Sequence changes in a helical minibinder against a Rhodococcus phosphoribosyltransferase

The target is a phosphoribosyltransferase from Rhodococcus, and the binder is a 72-residue helical minibinder. Structures and binding effects alike are computed, not measured, and any of them could be wrong.

Target sequence: MAERIGANGFSPQYIVAIQYGAFVPAAELAKHFRVPVLHVEVTLMSSGDVPVCTGVELRFDKELVAHSQIIVVDNTITTGKTLKMTLDEIGKVDGVDLVSCVVHRPSLNTPNYGSPDHLLFVSKKRVSPLLR

Starting binder sequence: MSIIEMVKDFAERVEEMSDEEIKQRLDELAETMKAQGMDVFAEVVQMMRGPPDKSDLKEFLQSLEYFLEQEQ

The predicted pose of the binder on its target:
Amino acid sequence: MAERIGANGFSPQYIVAIQYGAFVPAAELAKHFRVPVLHVEVTLMSSGDVPVCTGVELRFDKELVAHSQIIVVDNTITTGKTLKMTLDEIGKVDGVDLVSCVVHRPSLNTPNYGSPDHLLFVSKKRVSPLLR
Amino acid sequence: MSIIEMVKDFAERVEEMSDEEIKQRLDELAETMKAQGMDVFAEVVQMMRGPPDKSDLKEFLQSLEYFLEQEQ
């Protein structure tokens, strides 16, 4: 998992985990890069088969990450809205350089709001944080 | 008791636990992880103190169990 990001020459100073599904993969990345984990709280509204993100809240001071390289991690992507809203919010901070990583995309989903920089798996079912 | 055994037991019993029991088990797990040099995972475990609903917590614990088994 982390080797692909490191091979591209990216050296993050923080791992930002989207609550809660990203916490184990975020810990793996943070151990590899030897950097802290921060997190984002999301608000989801479900009116169909797929929850839709309606809000994100950064659970850290924005000034902490100014002029930093950051990996943003989520476990699953469907429409891409959660990831897009998170990247947009963190991107407001001066000088940040963002890379996004998602563990899993269900094969029937098209992320119309945008795709992550790194996607590990495409599958029909949720898989524990397998990094194969 | 190993960290893997602590996580497995926690995941099996979480649906029976009160919020206070959950917080105590998270604290015990994090302290054991710190004692064994797993500071990053201890921090992530402490982030679960909110706590999420029990299904999200159980998924987290099962994911953590799976990860720890791969490290053996």
């Amino acid at each position: 998992m982390a080797e692909r990001i490191g091979a591209n020459g990216f050296s993050p100073q923080y791992i930002v985990a989207i609550q809660y599904g990203a916490f184990v993969p975020a810990a793996e990345l943070a151990k590899h890069f030897r950097v802290p984990v921060l997190h984002v709280e999301v608000t989801l509204m479900s009116s169909g088969d797929v929850p839709v993100c309606t809000g994100v809240e950064l659970r850290f001071d924005k000034e902490l990450v100014a002029h930093s390289q950051i990996i943003v991690v989520d476990n699953t992507i469907t429409t891409g809205k959660t990831l897009k809203m998170t990247l947009d919010e963190i991107g407001k901070v001066d000088g940040v350089d963002l890379v996004s990583c998602v563990v899993h995309r269900p094969s029937l989903n098209t992320p119309n709001y945008g795709s992550p920089d790194h996607l590990l798996f495409v599958s029909k079912k949720r898989v524990s944080p397998l990094l194969r | 008791m190993s960290i893997i055994e602590m996580v497995k037991d926690f995941a099996e019993r979480v649906e029976e636990m009160s919020d206070e029991e959950i917080k105590q088990r998270l604290d015990e797990l994090a302290e054991t992880m710190k004692a064994q040099g797993m500071d990053v995972f201890a921090e992530v475990v402490q982030m679960m103190r909110g706590p999420p609903d029990k299904s999200d917590l159980k998924e987290f614990l099962q994911s953590l169990e799976y990860f720890l088994e791969q490290e053996q």

The starting design sits against the target mainly through its third and fourth helices and the loop between them. On helix 3, V40, F41, V44, M47 and M48 face a largely nonpolar patch formed by target residues F23, A27 and V37, with Y20, E28 and H39 around it. P52, in the loop, rests against target Y20. On helix 4, F60, S63, L64 and F67 line up along target V24, F60 also reaching F23 and F67 reaching E28, while Y66 lies against S128 and L130. The changes below are made in sequence, each to the working design, which is the best version so far.

The first mutant carries M47N/L64M, two mutations on helices 3 and 4. Binding is evaluated for the pair, which is predicted to hurt binding badly. In the starting design, M47 lies against target F23, V37 and H39, and L64 against V24. The mutant gives no reliable placement on the target, so its new contacts cannot be read. Asparagine is polar and shorter than methionine, which probably suits the nonpolar F23 and V37 poorly, but the two mutations are not separated. The working design is unchanged.

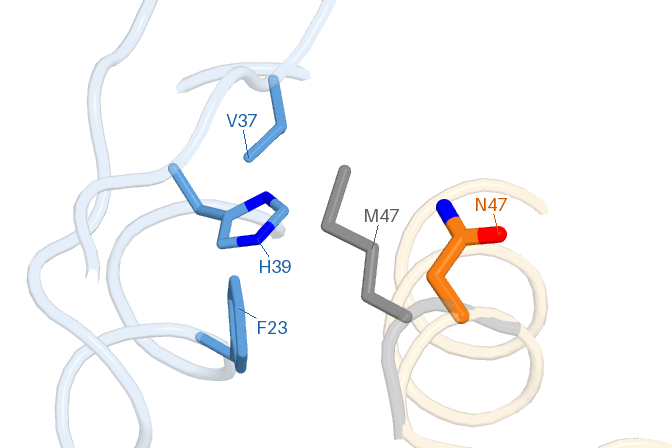
Close-up of M47N, with the old side chain in gray, the new one in orange and target residues F23, V37 and H39 in blue. These views use one predicted model apiece and draw its polar contacts as dashes; only those that persist from model to model count as bonds in the text.

The next mutant changes one helix 3 residue, F41→L. Scored against the target, it shows a predicted loss in affinity. F41 covers target A27 and E28 with its aromatic ring. Leucine is also nonpolar but smaller and not aromatic, so it may cover this surface less fully; the modelled complex is too uncertain to show which contacts survive. F41 stays.

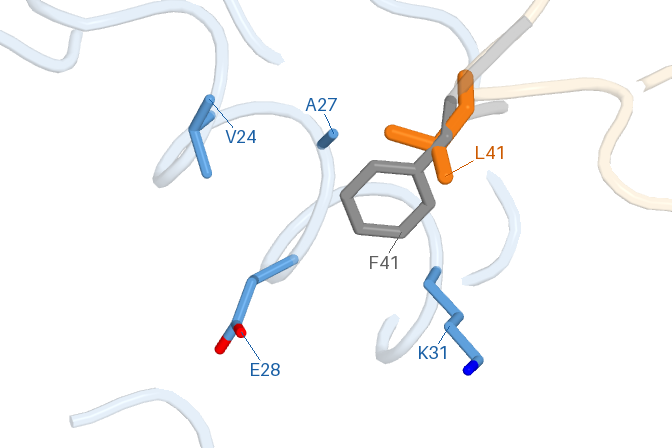
Close-up of F41L, with target residues V24, A27, E28 and K31.

E43→Q/M47→L, both on helix 3, come together in the next mutant. Compared with the working design, it is predicted to enhance affinity for the target. Position 43 has no steady contact with the target before or after. L47 keeps its contact with F23 but loses those with V37 and H39, and F67 on helix 4 no longer touches V24. The gain therefore comes with fewer listed contacts, which do not explain it, and neither mutation can be given the credit. Both enter the working design.

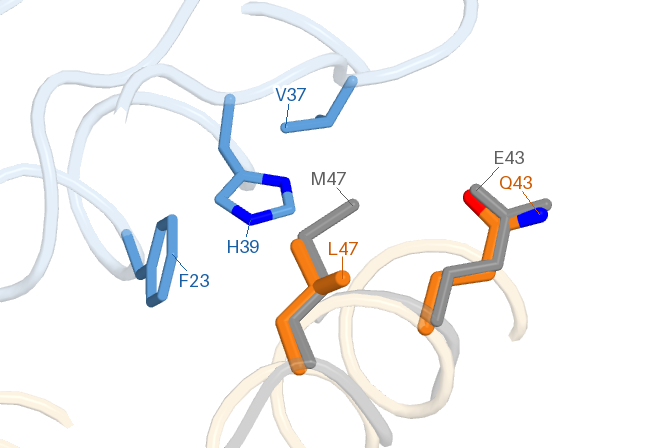
Close-up of M47L and E43Q, with target residues F23, V37 and H39.

The mutant P52→M/F67→W alters the loop and helix 4 at once. Binding is evaluated for the pair, and the prediction is a large loss. Beforehand, P52 rests on target Y20 and F67 on E28; afterwards neither new side chain has a dependable position. Tryptophan is bulkier than phenylalanine and methionine is longer and more flexible than proline, so either could disturb the fit, but the mutant does not show which matters. Both original residues are retained.

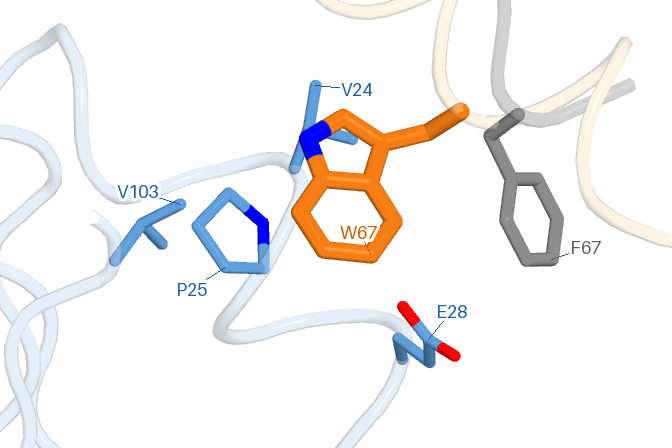
Close-up of F67W, with target residues V24, P25, E28 and V103.

F67→L tests the same helix 4 position alone. Scored against the target, this mutant shows no predicted change in affinity. F67 touches target E28, whereas L67 turns to V24, a nonpolar partner for a nonpolar side chain. Elsewhere, binder E71 gains a salt bridge with target K31, and F41 loses its contact with E28. These gains and losses may roughly offset one another. The working design keeps F67.

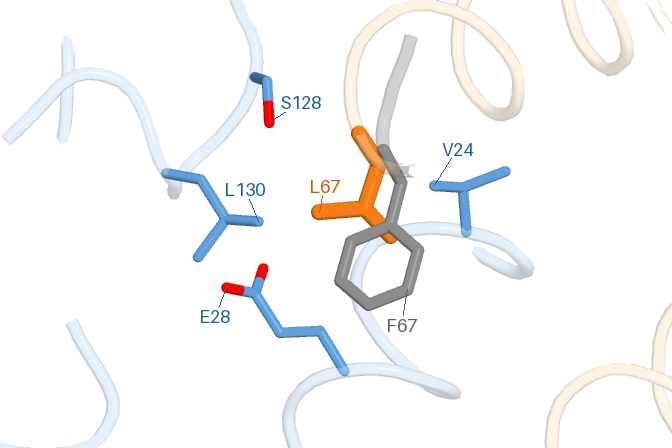
Close-up of F67L, with target residues V24, E28, S128 and L130.

The next mutant is F41→K, on helix 3. Compared with the working design, it is predicted to reduce affinity for the target by a large margin. The phenylalanine lies over target A27 and E28. Lysine could in principle attract the acidic E28, but it gives up the aromatic surface that meets A27, and no trustworthy placement emerges. The loss of nonpolar surface is the likelier reason, in line with the result for leucine here. F41 remains.

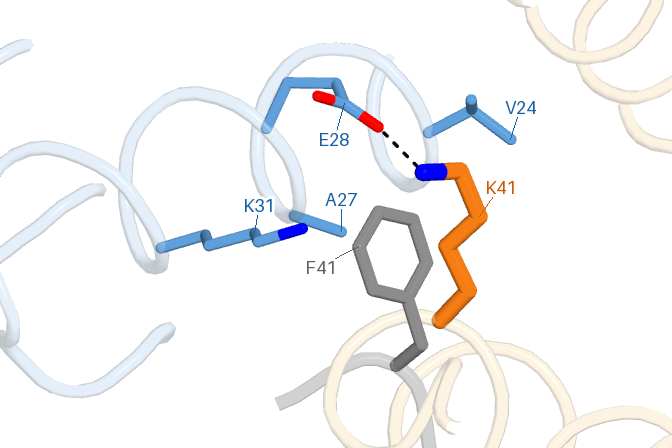
Close-up of F41K, with target residues V24, A27, E28 and K31.

V45→A/P51→A pairs a helix 3 mutation with one in the loop. Binding is evaluated for the two together, and they are predicted to help. Position 45 has no steady target contact in either version. P51 only grazes target Y20, whereas A51 settles against it and hydrogen-bonds to it through its backbone; neighbouring G50 gains a backbone hydrogen bond to Y20 as well. The smaller alanine may let the loop come closer, although the share due to V45→A is unknown. Both mutations are carried forward.

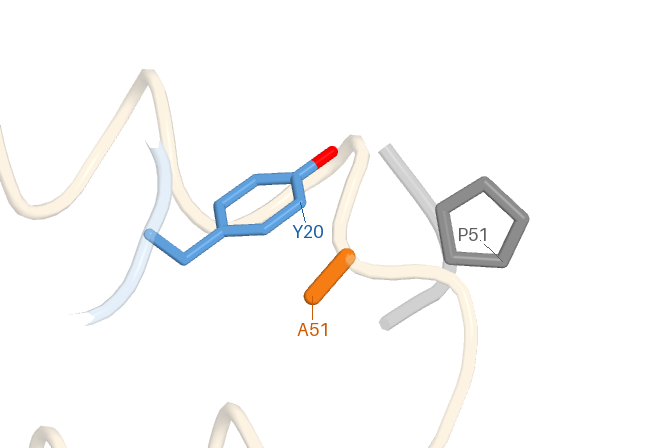
Close-up of P51A, with the old binder laid onto the new pose and target residue Y20.

In the next mutant, E59→N, the change is on helix 4. Scored against the target, it shows a predicted gain in affinity. E59 hydrogen-bonds to target N75, and N59 makes no steady contact at all. The improvement thus accompanies the loss of a polar contact, and nothing in the interface accounts for it. N59 joins the working design.

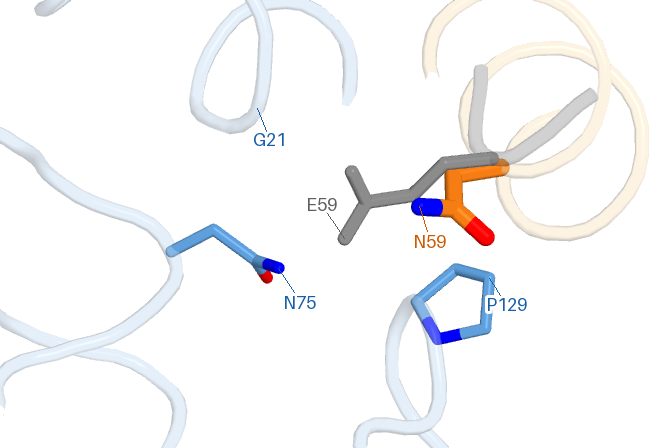
Close-up of E59N, with target residues G21, N75 and P129.

M48→W enlarges a helix 3 side chain. Compared with the working design, this mutant is predicted to reduce affinity for the target greatly. M48 fits against target Y20 and F23, two aromatic residues. Tryptophan is aromatic too, but much bulkier than the flexible methionine, and it probably does not fit the space available; the model finds no convincing position for it. M48 is kept.

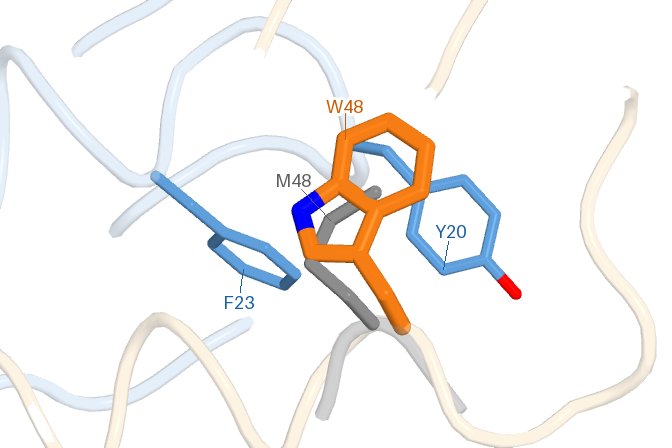
Close-up of M48W, with the variant laid onto the earlier design's pose and target residues Y20 and F23.

The mutation S63→D places an acid on helix 4. Binding is evaluated for this mutant, which is predicted to help binding. S63 touches target V24. D63 keeps that contact and adds a salt bridge with target R126. The attraction between opposite charges offers a simple likely reason for the gain. D63 enters the working design.

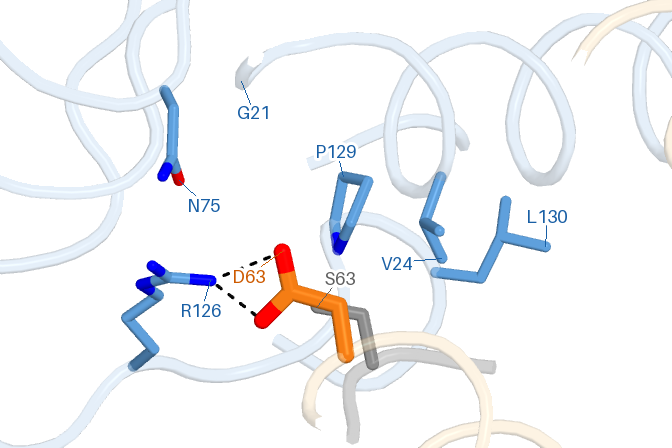
Close-up of S63D, with target residues G21, V24, N75, R126, P129 and L130.

L47→E returns to the middle of helix 3. Scored against the target, the mutant shows a large predicted loss in affinity. L47 now touches both F23 and H39 of the target; E47 keeps only F23. A charged side chain is probably a poor partner for the nonpolar ring of F23. The working design retains L47.

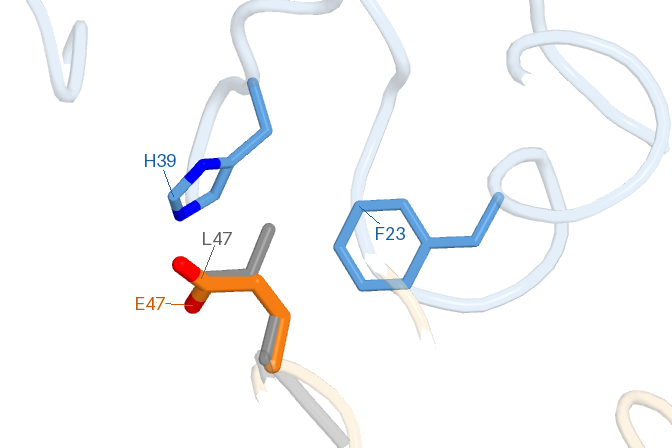
Close-up of L47E, with target residues F23 and H39.

At the same position, the next mutant carries L47→H. Compared with the working design, it is predicted to reduce affinity for the target, again by a large margin. H47 touches F23 and H39, exactly as L47 does, so the list of contacts does not explain the loss. Histidine is more polar than leucine, which may make the same contacts less favourable. L47 stays.

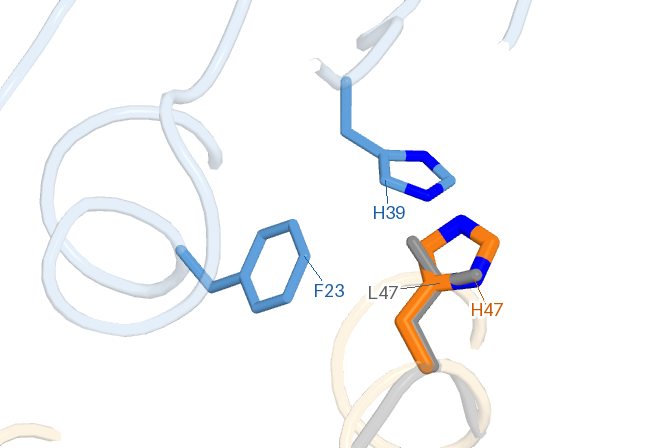
Close-up of L47H, with target residues F23 and H39.

Q43→S/F60→A shortens one side chain on helix 3 and another on helix 4. Binding is evaluated for the pair, which is predicted to hurt binding severely. In the working design, the side chain of Q43 hydrogen-bonds to the backbone of target V37, and F60 covers F23 and V24. Serine is shorter than glutamine, and alanine lacks the large ring of phenylalanine, so both contacts are probably weakened, but no firm pose is available and the two effects cannot be divided. Q43 and F60 are kept.

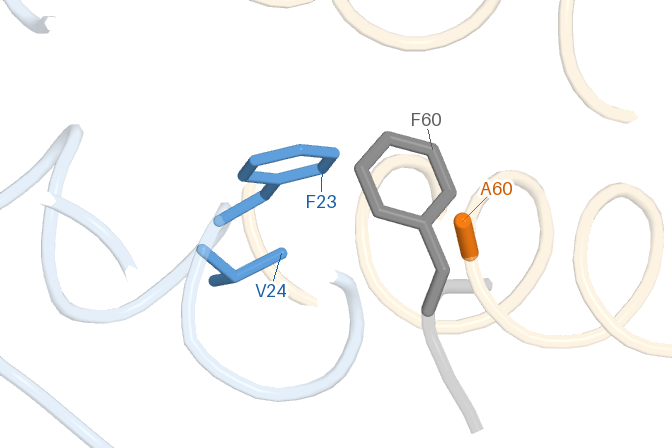
Close-up of F60A, with target residues F23 and V24.

The next mutant, A51→F, puts a large aromatic residue in the loop. Scored against the target, it shows a large predicted loss in affinity. A51 lies against target Y20 and hydrogen-bonds to it through its backbone. F51 loses that bond and makes only marginal contact with Y20, while D56 on helix 4 also moves off Y20. V44 gains a contact with A27, which does not appear to compensate. The added bulk probably pushes the loop away. A51 remains.

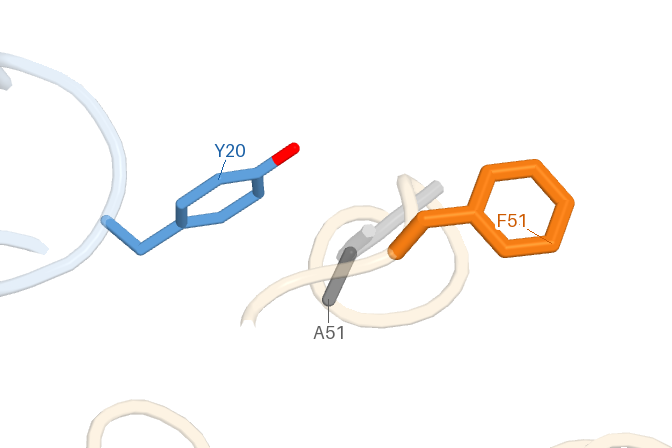
Close-up of A51F, with target residue Y20.

A51→P/D63→S restores the starting residues at two positions. Compared with the working design, this mutant is predicted to reduce affinity for the target. P51 loses the backbone hydrogen bond to Y20 and most of its contact there, and G50 loses its own backbone bond to the same residue. S63 still touches V24 but, being uncharged, has no salt bridge with R126. V40 also leaves A30, while V44 gains A27. Both reversals remove contacts, and their separate costs are not resolved. A51 and D63 are retained.

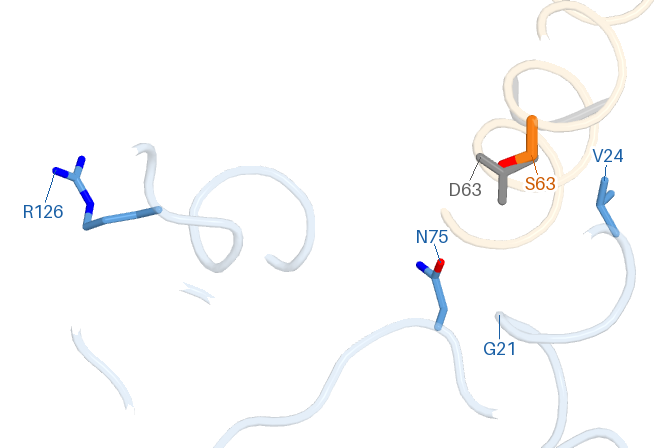
Close-up of D63S, with target residues G21, V24, N75 and R126.

F41→P/D63→K is a double mutant across helices 3 and 4. Binding is evaluated for the pair, and the prediction is a large loss. F41 lies on A27 and E28, and D63 pairs with R126. Proline tends to disrupt helices, and lysine would bring a positive charge towards the positive R126, so either mutation could plausibly do harm. The complex cannot be placed with confidence, and the blame cannot be assigned. Neither mutation is adopted.

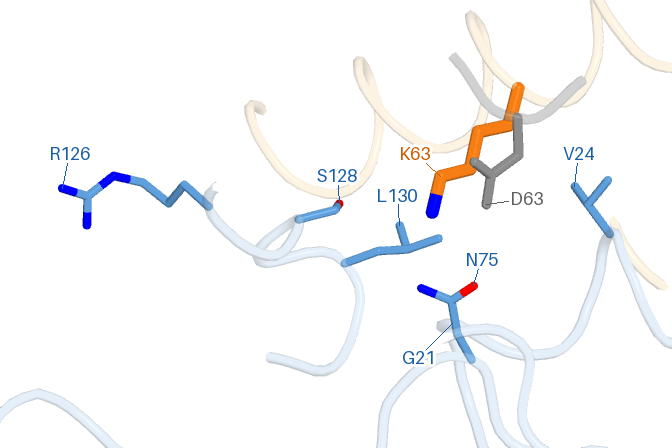
Close-up of D63K, with target residues G21, V24, N75, R126, S128 and L130.

N59→E puts the original acid back on helix 4. Scored against the target, the mutant shows a predicted loss in affinity. N59 makes only slight contact with target R126, and E59 only slight contact with R132. The direction agrees with the earlier exchange at this position, but such weak contacts do not explain it. N59 stays.

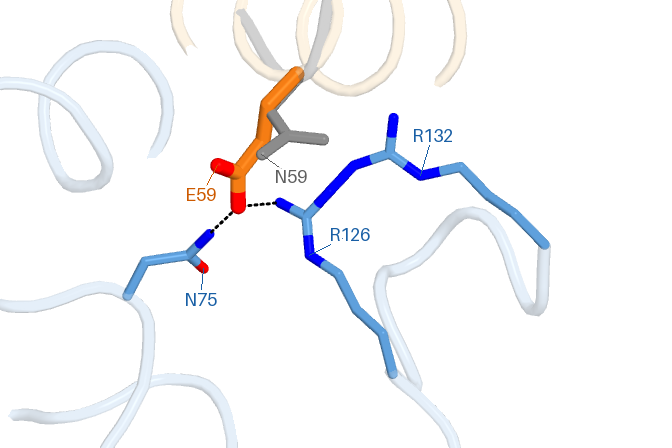
Close-up of N59E, with target residues N75, R126 and R132.

G50→R/Q70→E alters the end of helix 3 and the far part of helix 4. Compared with the working design, this mutant is predicted to reduce affinity for the target. R50 keeps the backbone hydrogen bond to Y20 and gains a salt bridge with target E41, while position 70 has no steady contact before or after. The contacts alone would suggest a benefit, so the loss is unexplained and belongs to neither mutation in particular. G50 and Q70 remain.

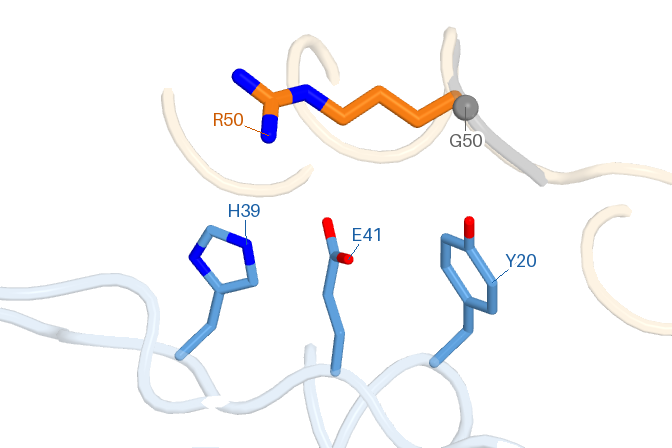
Close-up of G50R, with target residues Y20, H39 and E41.

The best design overall is therefore the one that carries E43→Q, V45→A, M47→L, P51→A, E59→N and S63→D. It is predicted to bind far better than the starting design, and its modelled interface is confident.

Final binder sequence: MSIIEMVKDFAERVEEMSDEEIKQRLDELAETMKAQGMDVFAQVAQLMRGAPDKSDLKNFLQDLEYFLEQEQ

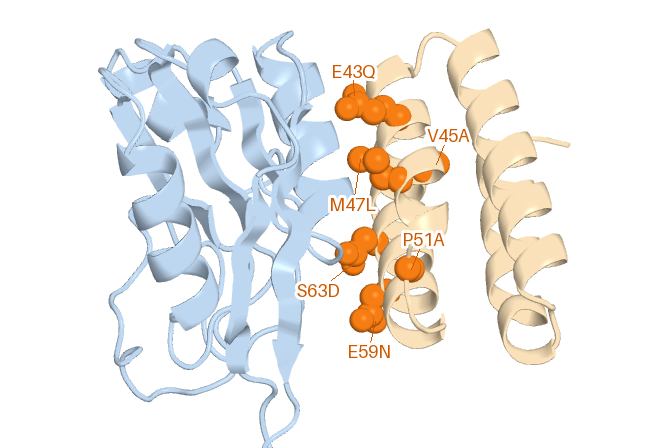
The whole final complex, with the target in pale blue, the binder in pale orange and the side chains that differ from the start as orange spheres.

Taken together, the predictions favor a binder that fills the nonpolar patch around target F23, V24 and A27 with well-fitted nonpolar side chains. Position 41 favors phenylalanine over leucine and lysine. Position 47 favors leucine; glutamate and histidine are each costly there, and asparagine appears in a poor double mutant. Position 48 favors methionine over the bulkier tryptophan. F60 fills the space over F23 and V24, though its removal is tested only together with Q43→S. Position 67 tolerates leucine as well as phenylalanine, while tryptophan is seen only in a poor pair.

Around target Y20, the predictions favor a close-fitting loop, with a small alanine at position 51 and backbone hydrogen bonds from G50 and A51; phenylalanine at 51 is costly. Near target R126, an acid at position 63 is favored, and lysine is best avoided on grounds of charge, although it is tested only beside F41→P. Asparagine is preferred to glutamate at position 59 in both directions, for reasons the contacts do not reveal. An added polar or charged contact is thus no guarantee of a gain: D63 brings one with a predicted improvement, whereas R50 brings one in a mutant that is predicted to bind less well.